Antibody mutations against a Burkholderia Lrp/AsnC regulator

The target is an Lrp/AsnC family transcriptional regulator from Burkholderia, or possibly one domain of it.

Target sequence: MKRLRDERYIQQDVAVVDPNKVGLPLTMLVLVQVERERVDLLDEFKRFLKSLPEVMQCYVVTGRADFVLMIAMRDIDHYEEFSTRVFRQHHNIRHFETMVVMSRVKVGLSLPIGCD

The binder is an antibody Fv, starting from: VH: EVKLHQSGAELVNPGASVKISCKAPGYTSTNNDIEWVKQRPGHGLEWIGEIDIDSGKTNYNEKFKDKATFTADTSSNTAYMQLSSLTSDDSAVYYCAKNAVQYWGQGTTVTVSS VL: DIELTQSPSSMYASLGERVTITCKASQDLSLSLNWFQQKPGKSPKTLIYHADWLADGVPSRFSGSGSGQDYSLIISSLEFEDMGIYYCLQWFSLPFTFGGGTKLELK

The site centres on a helical stretch bearing Glu44, Arg47, Phe48, Lys50 and Ser51, with Arg85 and the target's N-terminal segment nearby. Binder residues carry H: or L: for the heavy or light chain, target residues have no prefix, and numbering runs sequentially along each chain. All structures and binding changes here come from computation, not laboratory measurement. Each round mutates the incumbent, the best design so far, and is judged against it.

Round 1. Q: Are L:serine 30 to threonine, L:histidine 50 to serine and L:tryptophan 91 to serine together a predicted upgrade or downgrade? A: A downgrade, so the starting design stays. L:Ser30 has no steady contact, but L:His50 in CDR-L2 and L:Trp91 in CDR-L3 both rest against Phe48. The variant cannot be placed with confidence. Small serines may leave that hydrophobic ring uncovered, though no mutation is tested alone.

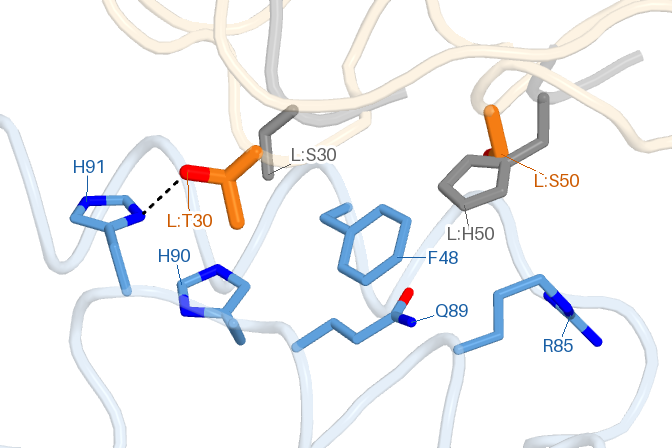
L:serine 30 to threonine and L:histidine 50 to serine near Phe48 and Arg85, with old side chains gray, new ones orange and target residues blue. Dashes in these pictures mark polar contacts in a single prediction; a bond that most other predictions lack is treated as absent in the text.

Round 2. Q: Is combining H:threonine 28 to asparagine, H:threonine 30 to phenylalanine and L:leucine 29 to histidine a predicted upgrade? A: Yes, and all three carry forward. In CDR-H1, H:Thr30 hydrogen-bonds to the Val55 backbone and packs against Met56, whereas H:Phe30 only grazes Lys50. The other two positions make no steady contact before or after. L:Ser30 gains a hydrogen bond to Glu44, and L:Tyr49 stops packing on Ser51. These contacts do not readily explain the gain.

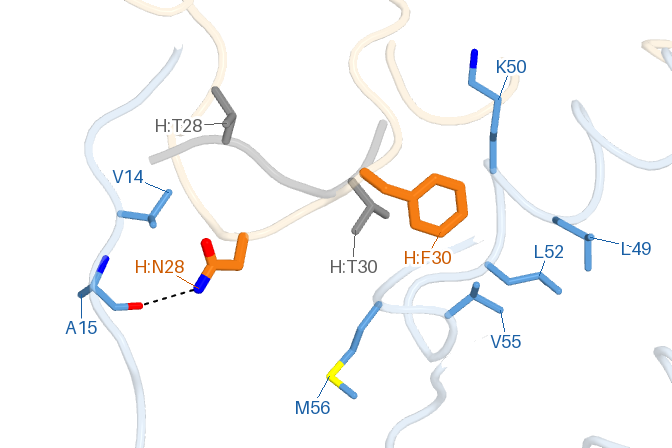
H:threonine 30 to phenylalanine and H:threonine 28 to asparagine near Lys50, Val55 and Met56.

Round 3. Q: With L:tyrosine 49 to arginine, L:phenylalanine 92 to threonine and L:serine 93 to lysine, is tighter binding predicted? A: Yes, tighter, and this becomes the incumbent. In CDR-L3, L:Lys93 forms a salt bridge with Glu44 where serine had no steady contact. L:Thr92 keeps the phenylalanine's contact with Glu44 but not with Leu41. Framework L:Arg49 brushes Ser51, and hydrogen bonds from L:Ser32 to Glu44 and the L:Trp91 backbone to Arg47 disappear. The new charge pair is a plausible contributor, but the credit is shared.

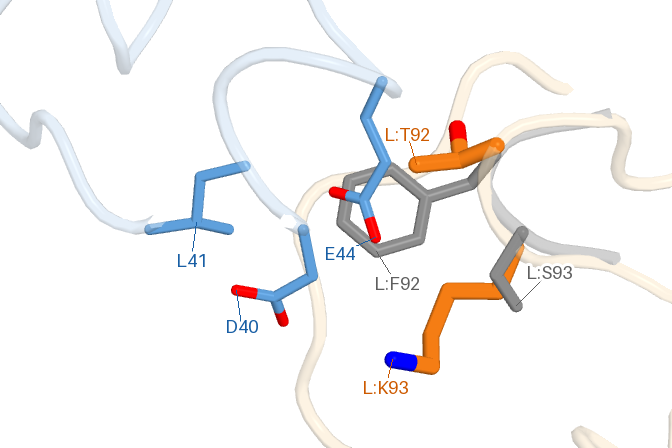
L:phenylalanine 92 to threonine and L:serine 93 to lysine beside Asp40, Leu41 and Glu44.

Round 4. Q: What is the computed binding consequence of L:histidine 50 to leucine? A: Essentially unaltered binding, and histidine stays. Leucine packs against Phe48 as histidine does. L:Arg49 gains a hydrogen bond to the Ser51 backbone, while L:Trp53 loses touch with Phe48. A nonpolar side chain of similar size apparently serves as well as the ring.

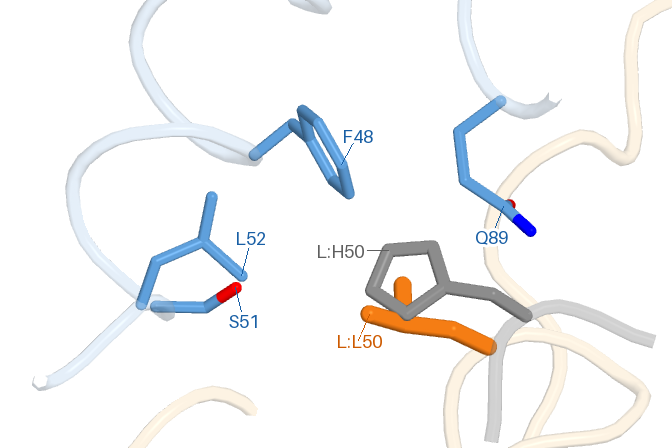
L:histidine 50 to leucine beside Phe48, Ser51 and Leu52.

Round 5. Q: Is H:phenylalanine 30 to glutamate a predicted upgrade or downgrade? A: A downgrade, and it is dropped. In the incumbent, H:Phe30 lies against Ser51, Leu52 and Pro53, while glutamate only skims Gln12. The binder shifts, making some new contacts but losing those of H:Asn31 with Lys50, H:Thr74 with Arg8 and H:Asn99 with Ser51. A carboxylate probably suits this uncharged, partly hydrophobic patch poorly.

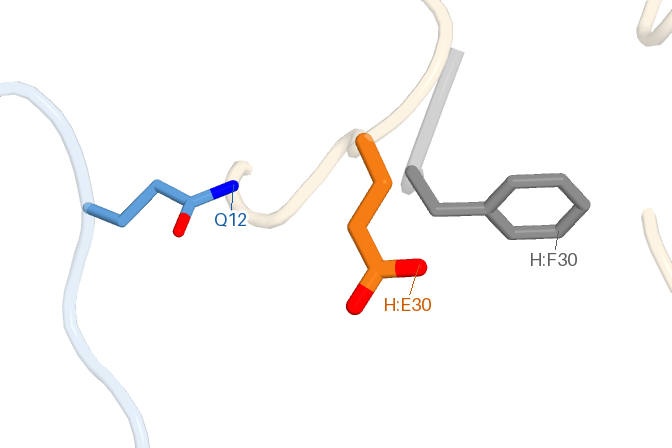
H:phenylalanine 30 to glutamate, overlaid near Gln12.

Round 6. Q: Do H:phenylalanine 30 to proline, H:asparagine 99 to glycine and L:arginine 49 to tyrosine make a predicted upgrade? A: No, a large downgrade, and none is kept. Proline retains only the Pro53 contact. In CDR-H3, glycine gives up the asparagine's packing and backbone hydrogen bond at Ser51. The restored L:Tyr49 hydrogen-bonds to Ser51, but this seems not to offset the shrunken heavy-chain surface.

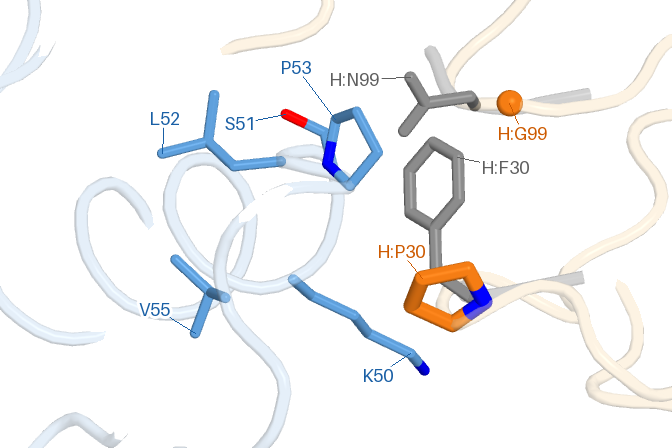
H:phenylalanine 30 to proline and H:asparagine 99 to glycine near Ser51, Leu52 and Pro53.

Round 7. Q: Is a variant with H:glutamate 50 to proline, H:serine 55 to phenylalanine and L:tryptophan 53 to serine expected to bind more tightly? A: No, far less tightly, and the incumbent stands. H:Glu50 in CDR-H2 forms a salt bridge with Arg47, H:Ser55 grazes Arg8, and L:Trp53 in CDR-L2 covers Phe48, Leu52, Arg85 and Val86. No reliable pose emerges for the variant. Losing the charge pair, the broad indole surface or both could account for this.

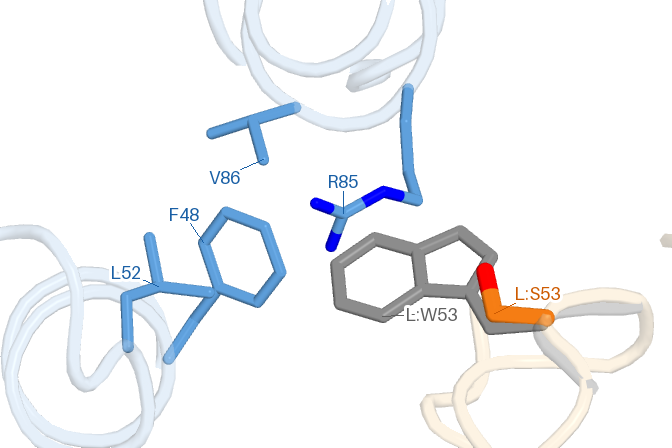
L:tryptophan 53 to serine, overlaid beside Phe48, Leu52, Arg85 and Val86.

Round 8. Q: What do H:asparagine 31 to leucine, H:asparagine 59 to glutamine and L:phenylalanine 96 to tyrosine do to predicted binding? A: They reduce it sharply and are discarded. Packing on Lys50 dwindles to a light touch with H:Leu31, and H:Gln59 loses a faint contact with Arg47. L:Tyr96 still packs against Arg47, and the L:Thr92 backbone gains a hydrogen bond to it. However, Arg47 loses its salt bridge with H:Glu50 and its packing with L:Trp91, so the cost may be partly indirect.

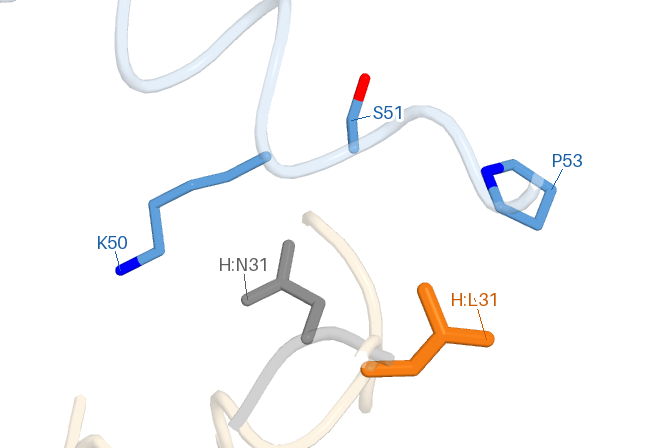
H:asparagine 31 to leucine near Lys50, Ser51 and Pro53.

Round 9. Q: Are H:phenylalanine 30 to tyrosine, H:aspartate 33 to methionine and H:aspartate 54 to glutamate a predicted upgrade or downgrade? A: A large downgrade, leaving the incumbent in place. The pose moves, and H:Tyr30 hydrogen-bonds to Gln11 instead of covering Ser51 to Pro53. H:Glu54 replaces a backbone hydrogen bond to Arg8 with a salt bridge, and H:Glu35 pairs with Arg47. Neutral methionine cannot maintain the salt bridge from H:Asp33 to Lys50, and H:Asn31 also leaves that lysine. The new charge pairs apparently fail to compensate.

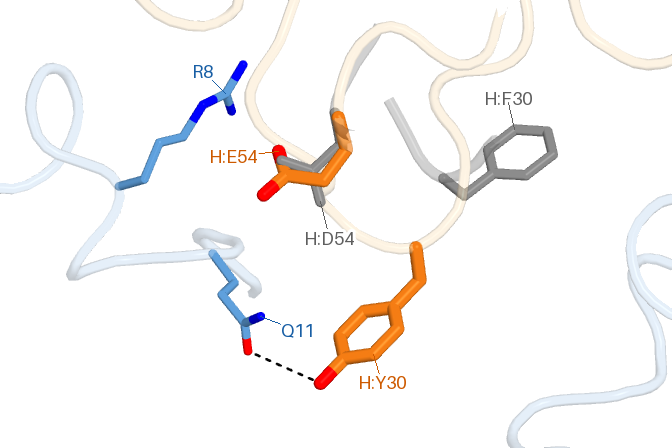
H:phenylalanine 30 to tyrosine and H:aspartate 54 to glutamate, overlaid near Arg8 and Gln11.

Round 10. Q: Is combining H:aspartate 33 to tryptophan, H:asparagine 59 to glutamate and L:tryptophan 91 to serine a predicted upgrade? A: No, a large downgrade, and the set is rejected. The variant's placement is uncertain. It lacks both the acid that pairs with Lys50 and the ring that packs against Arg47, Phe48 and Ser51. Either loss seems likelier to matter than that of H:Asn59, which only brushes Arg47.

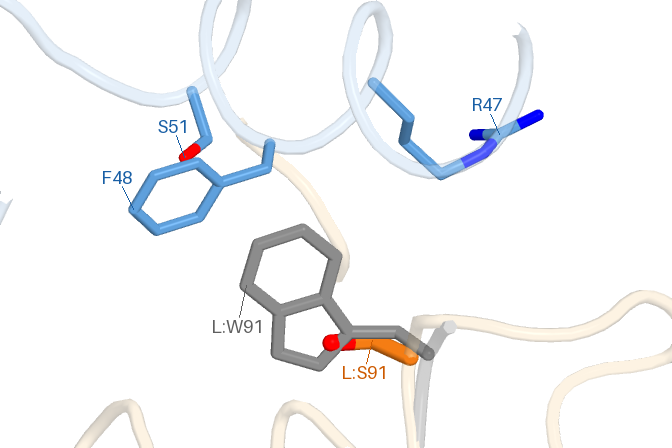
L:tryptophan 91 to serine, overlaid beside Arg47, Phe48 and Ser51.

Round 11. Q: With H:asparagine 32 to isoleucine, H:asparagine 59 to aspartate and L:serine 30 to arginine, is tighter binding predicted? A: No, weaker, so the incumbent remains. H:Ile32 grazes Gln12 just as asparagine does, and H:Asp59 makes no steady contact with Arg47 despite its opposite charge. In CDR-L1, L:Arg30 loosens the serine's packing on the target's His91. H:Phe30 also slips from Leu52 and Pro53 toward Gln12, and H:Thr74 loses its hydrogen bond to Arg8. Small losses may be adding up.

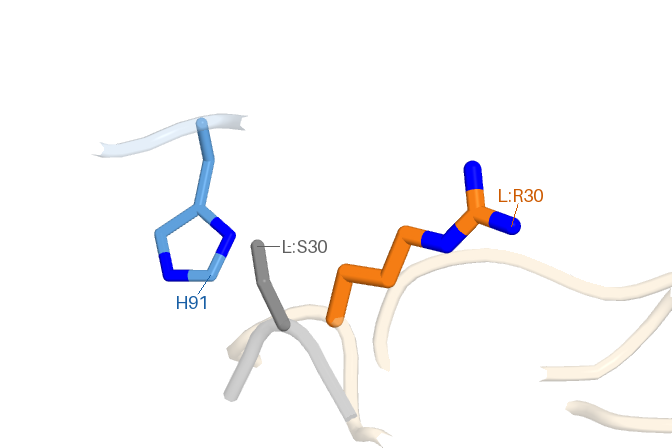
L:serine 30 to arginine beside the target's His91.

Round 12. Q: What is the computed binding consequence of H:aspartate 54 to leucine, L:tryptophan 53 to phenylalanine and L:phenylalanine 96 to tryptophan? A: Greatly reduced binding, and none carries forward. H:Leu54 packs on Arg8 in place of a backbone hydrogen bond, and L:Trp96 keeps the Arg47 contact. L:Phe53 meets Pro53 and Arg85 but misses Phe48, Leu52 and Val86. The binder repositions, bringing H:Tyr27 onto Arg5 and Ile10. The smaller ring at L:53 may cover the hydrophobic patch inadequately, though it is not isolated here.

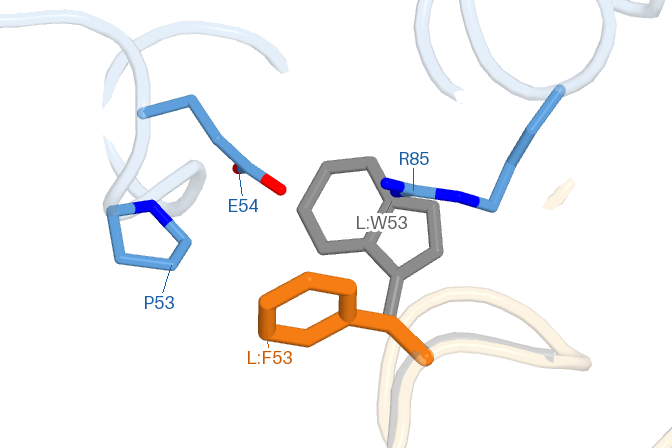
L:tryptophan 53 to phenylalanine, overlaid near Pro53, Glu54 and Arg85.

Round 13. Q: Are H:phenylalanine 30 to isoleucine, H:glutamate 50 to arginine and L:histidine 50 to lysine a predicted upgrade or downgrade? A: A large downgrade, and the incumbent holds. The variant has no dependable pose. Arginine puts a positive charge where glutamate pairs with Arg47, which may cause repulsion. Replacing the rings that rest on Ser51 to Pro53 and on Phe48 could add to the loss.

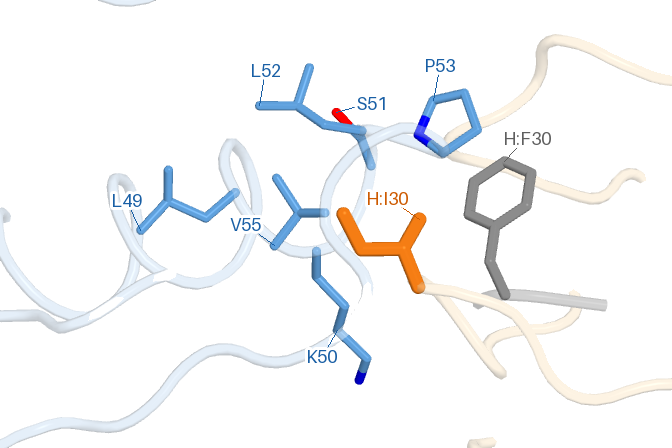
H:phenylalanine 30 to isoleucine, overlaid near Ser51, Leu52 and Pro53.

Round 14. Q: Is L:aspartate 52 to phenylalanine a predicted upgrade? A: Yes, and it becomes the incumbent. This CDR-L2 aspartate has no steady contact, whereas phenylalanine packs against Arg85, whose long chain and flat guanidinium group can suit an aromatic ring. The pose also shifts: H:Tyr27 meets Arg5 and Gln11, and H:Asn28 meets Gln12, while H:Phe30 leaves Leu52 and Pro53 and H:Asn31 leaves Lys50. The gain belongs to this mutation, but may reflect the repositioning as well as the new contact.

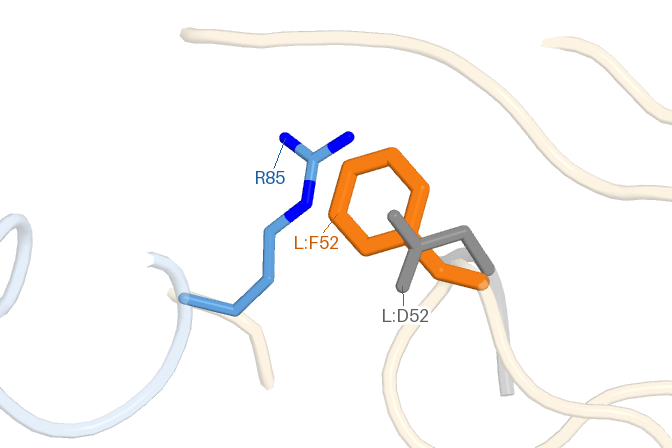
L:aspartate 52 to phenylalanine, overlaid beside Arg85.

Round 15. Q: Is a variant with H:aspartate 54 to glutamate, L:leucine 33 to lysine and L:tryptophan 91 to phenylalanine expected to bind more tightly? A: Yes, more tightly, and all three are kept. H:Glu54 only skims Arg8 and Gln11, giving up the aspartate's salt bridge and backbone hydrogen bond to Arg8. Position L:33 has no steady contact either way, and L:Phe91 retains Ser51 but not Arg47 or Phe48. Meanwhile H:Asn31 returns to Lys50 and L:Leu94 packs on Arg47, as the recent H:Tyr27 and H:Asn28 contacts fade. The mutated residues' own contacts do not explain the gain.

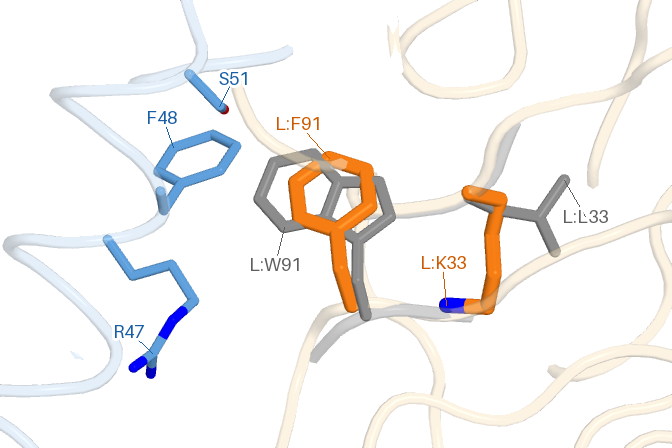
L:tryptophan 91 to phenylalanine and L:leucine 33 to lysine, with Arg47, Phe48 and Ser51.

The best design carries the mutations of rounds 2, 3, 14 and 15. It has a confidently modelled interface and far better predicted binding than the start.

Final sequence: VH: EVKLHQSGAELVNPGASVKISCKAPGYNSFNNDIEWVKQRPGHGLEWIGEIDIESGKTNYNEKFKDKATFTADTSSNTAYMQLSSLTSDDSAVYYCAKNAVQYWGQGTTVTVSS VL: DIELTQSPSSMYASLGERVTITCKASQDHSLSKNWFQQKPGKSPKTLIRHAFWLADGVPSRFSGSGSGQDYSLIISSLEFEDMGIYYCLQFTKLPFTFGGGTKLELK

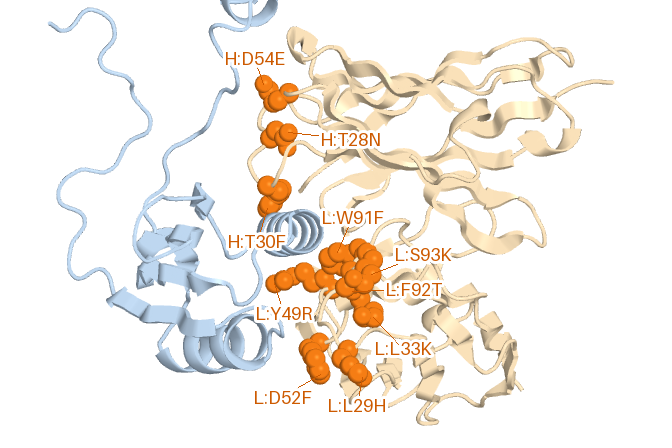
The whole final complex, with the target pale blue, the binder pale orange and side chains that differ from the start as orange spheres.

What does this target want? The predictions favor complementary charges along the central helix: acids at H:33 for Lys50 and H:50 for Arg47, and lysine at L:93 for Glu44. L:Arg49 adds a salt bridge to Glu54 in the final model. Ser51 takes hydrogen bonds from H:Gln102 and L:His50, while H:Asn31 bonds to the Lys50 backbone.

They also favor substantial packing surfaces. L:Trp53 covers Phe82, Arg85 and Val86 and hydrogen-bonds to Glu81, with L:Phe52 and L:Leu31 also against Arg85. Histidine or leucine at L:50 suits Phe48, an aromatic at L:91 meets Ser51, and L:Leu94 and L:Phe96 pack on Arg47.

The predictions argue against glutamate at H:30, removing the acids at H:33 or H:50, shrinking L:Trp53, and putting serine at L:91. Only the first is tested alone, so the other warnings remain inferences from combined mutations.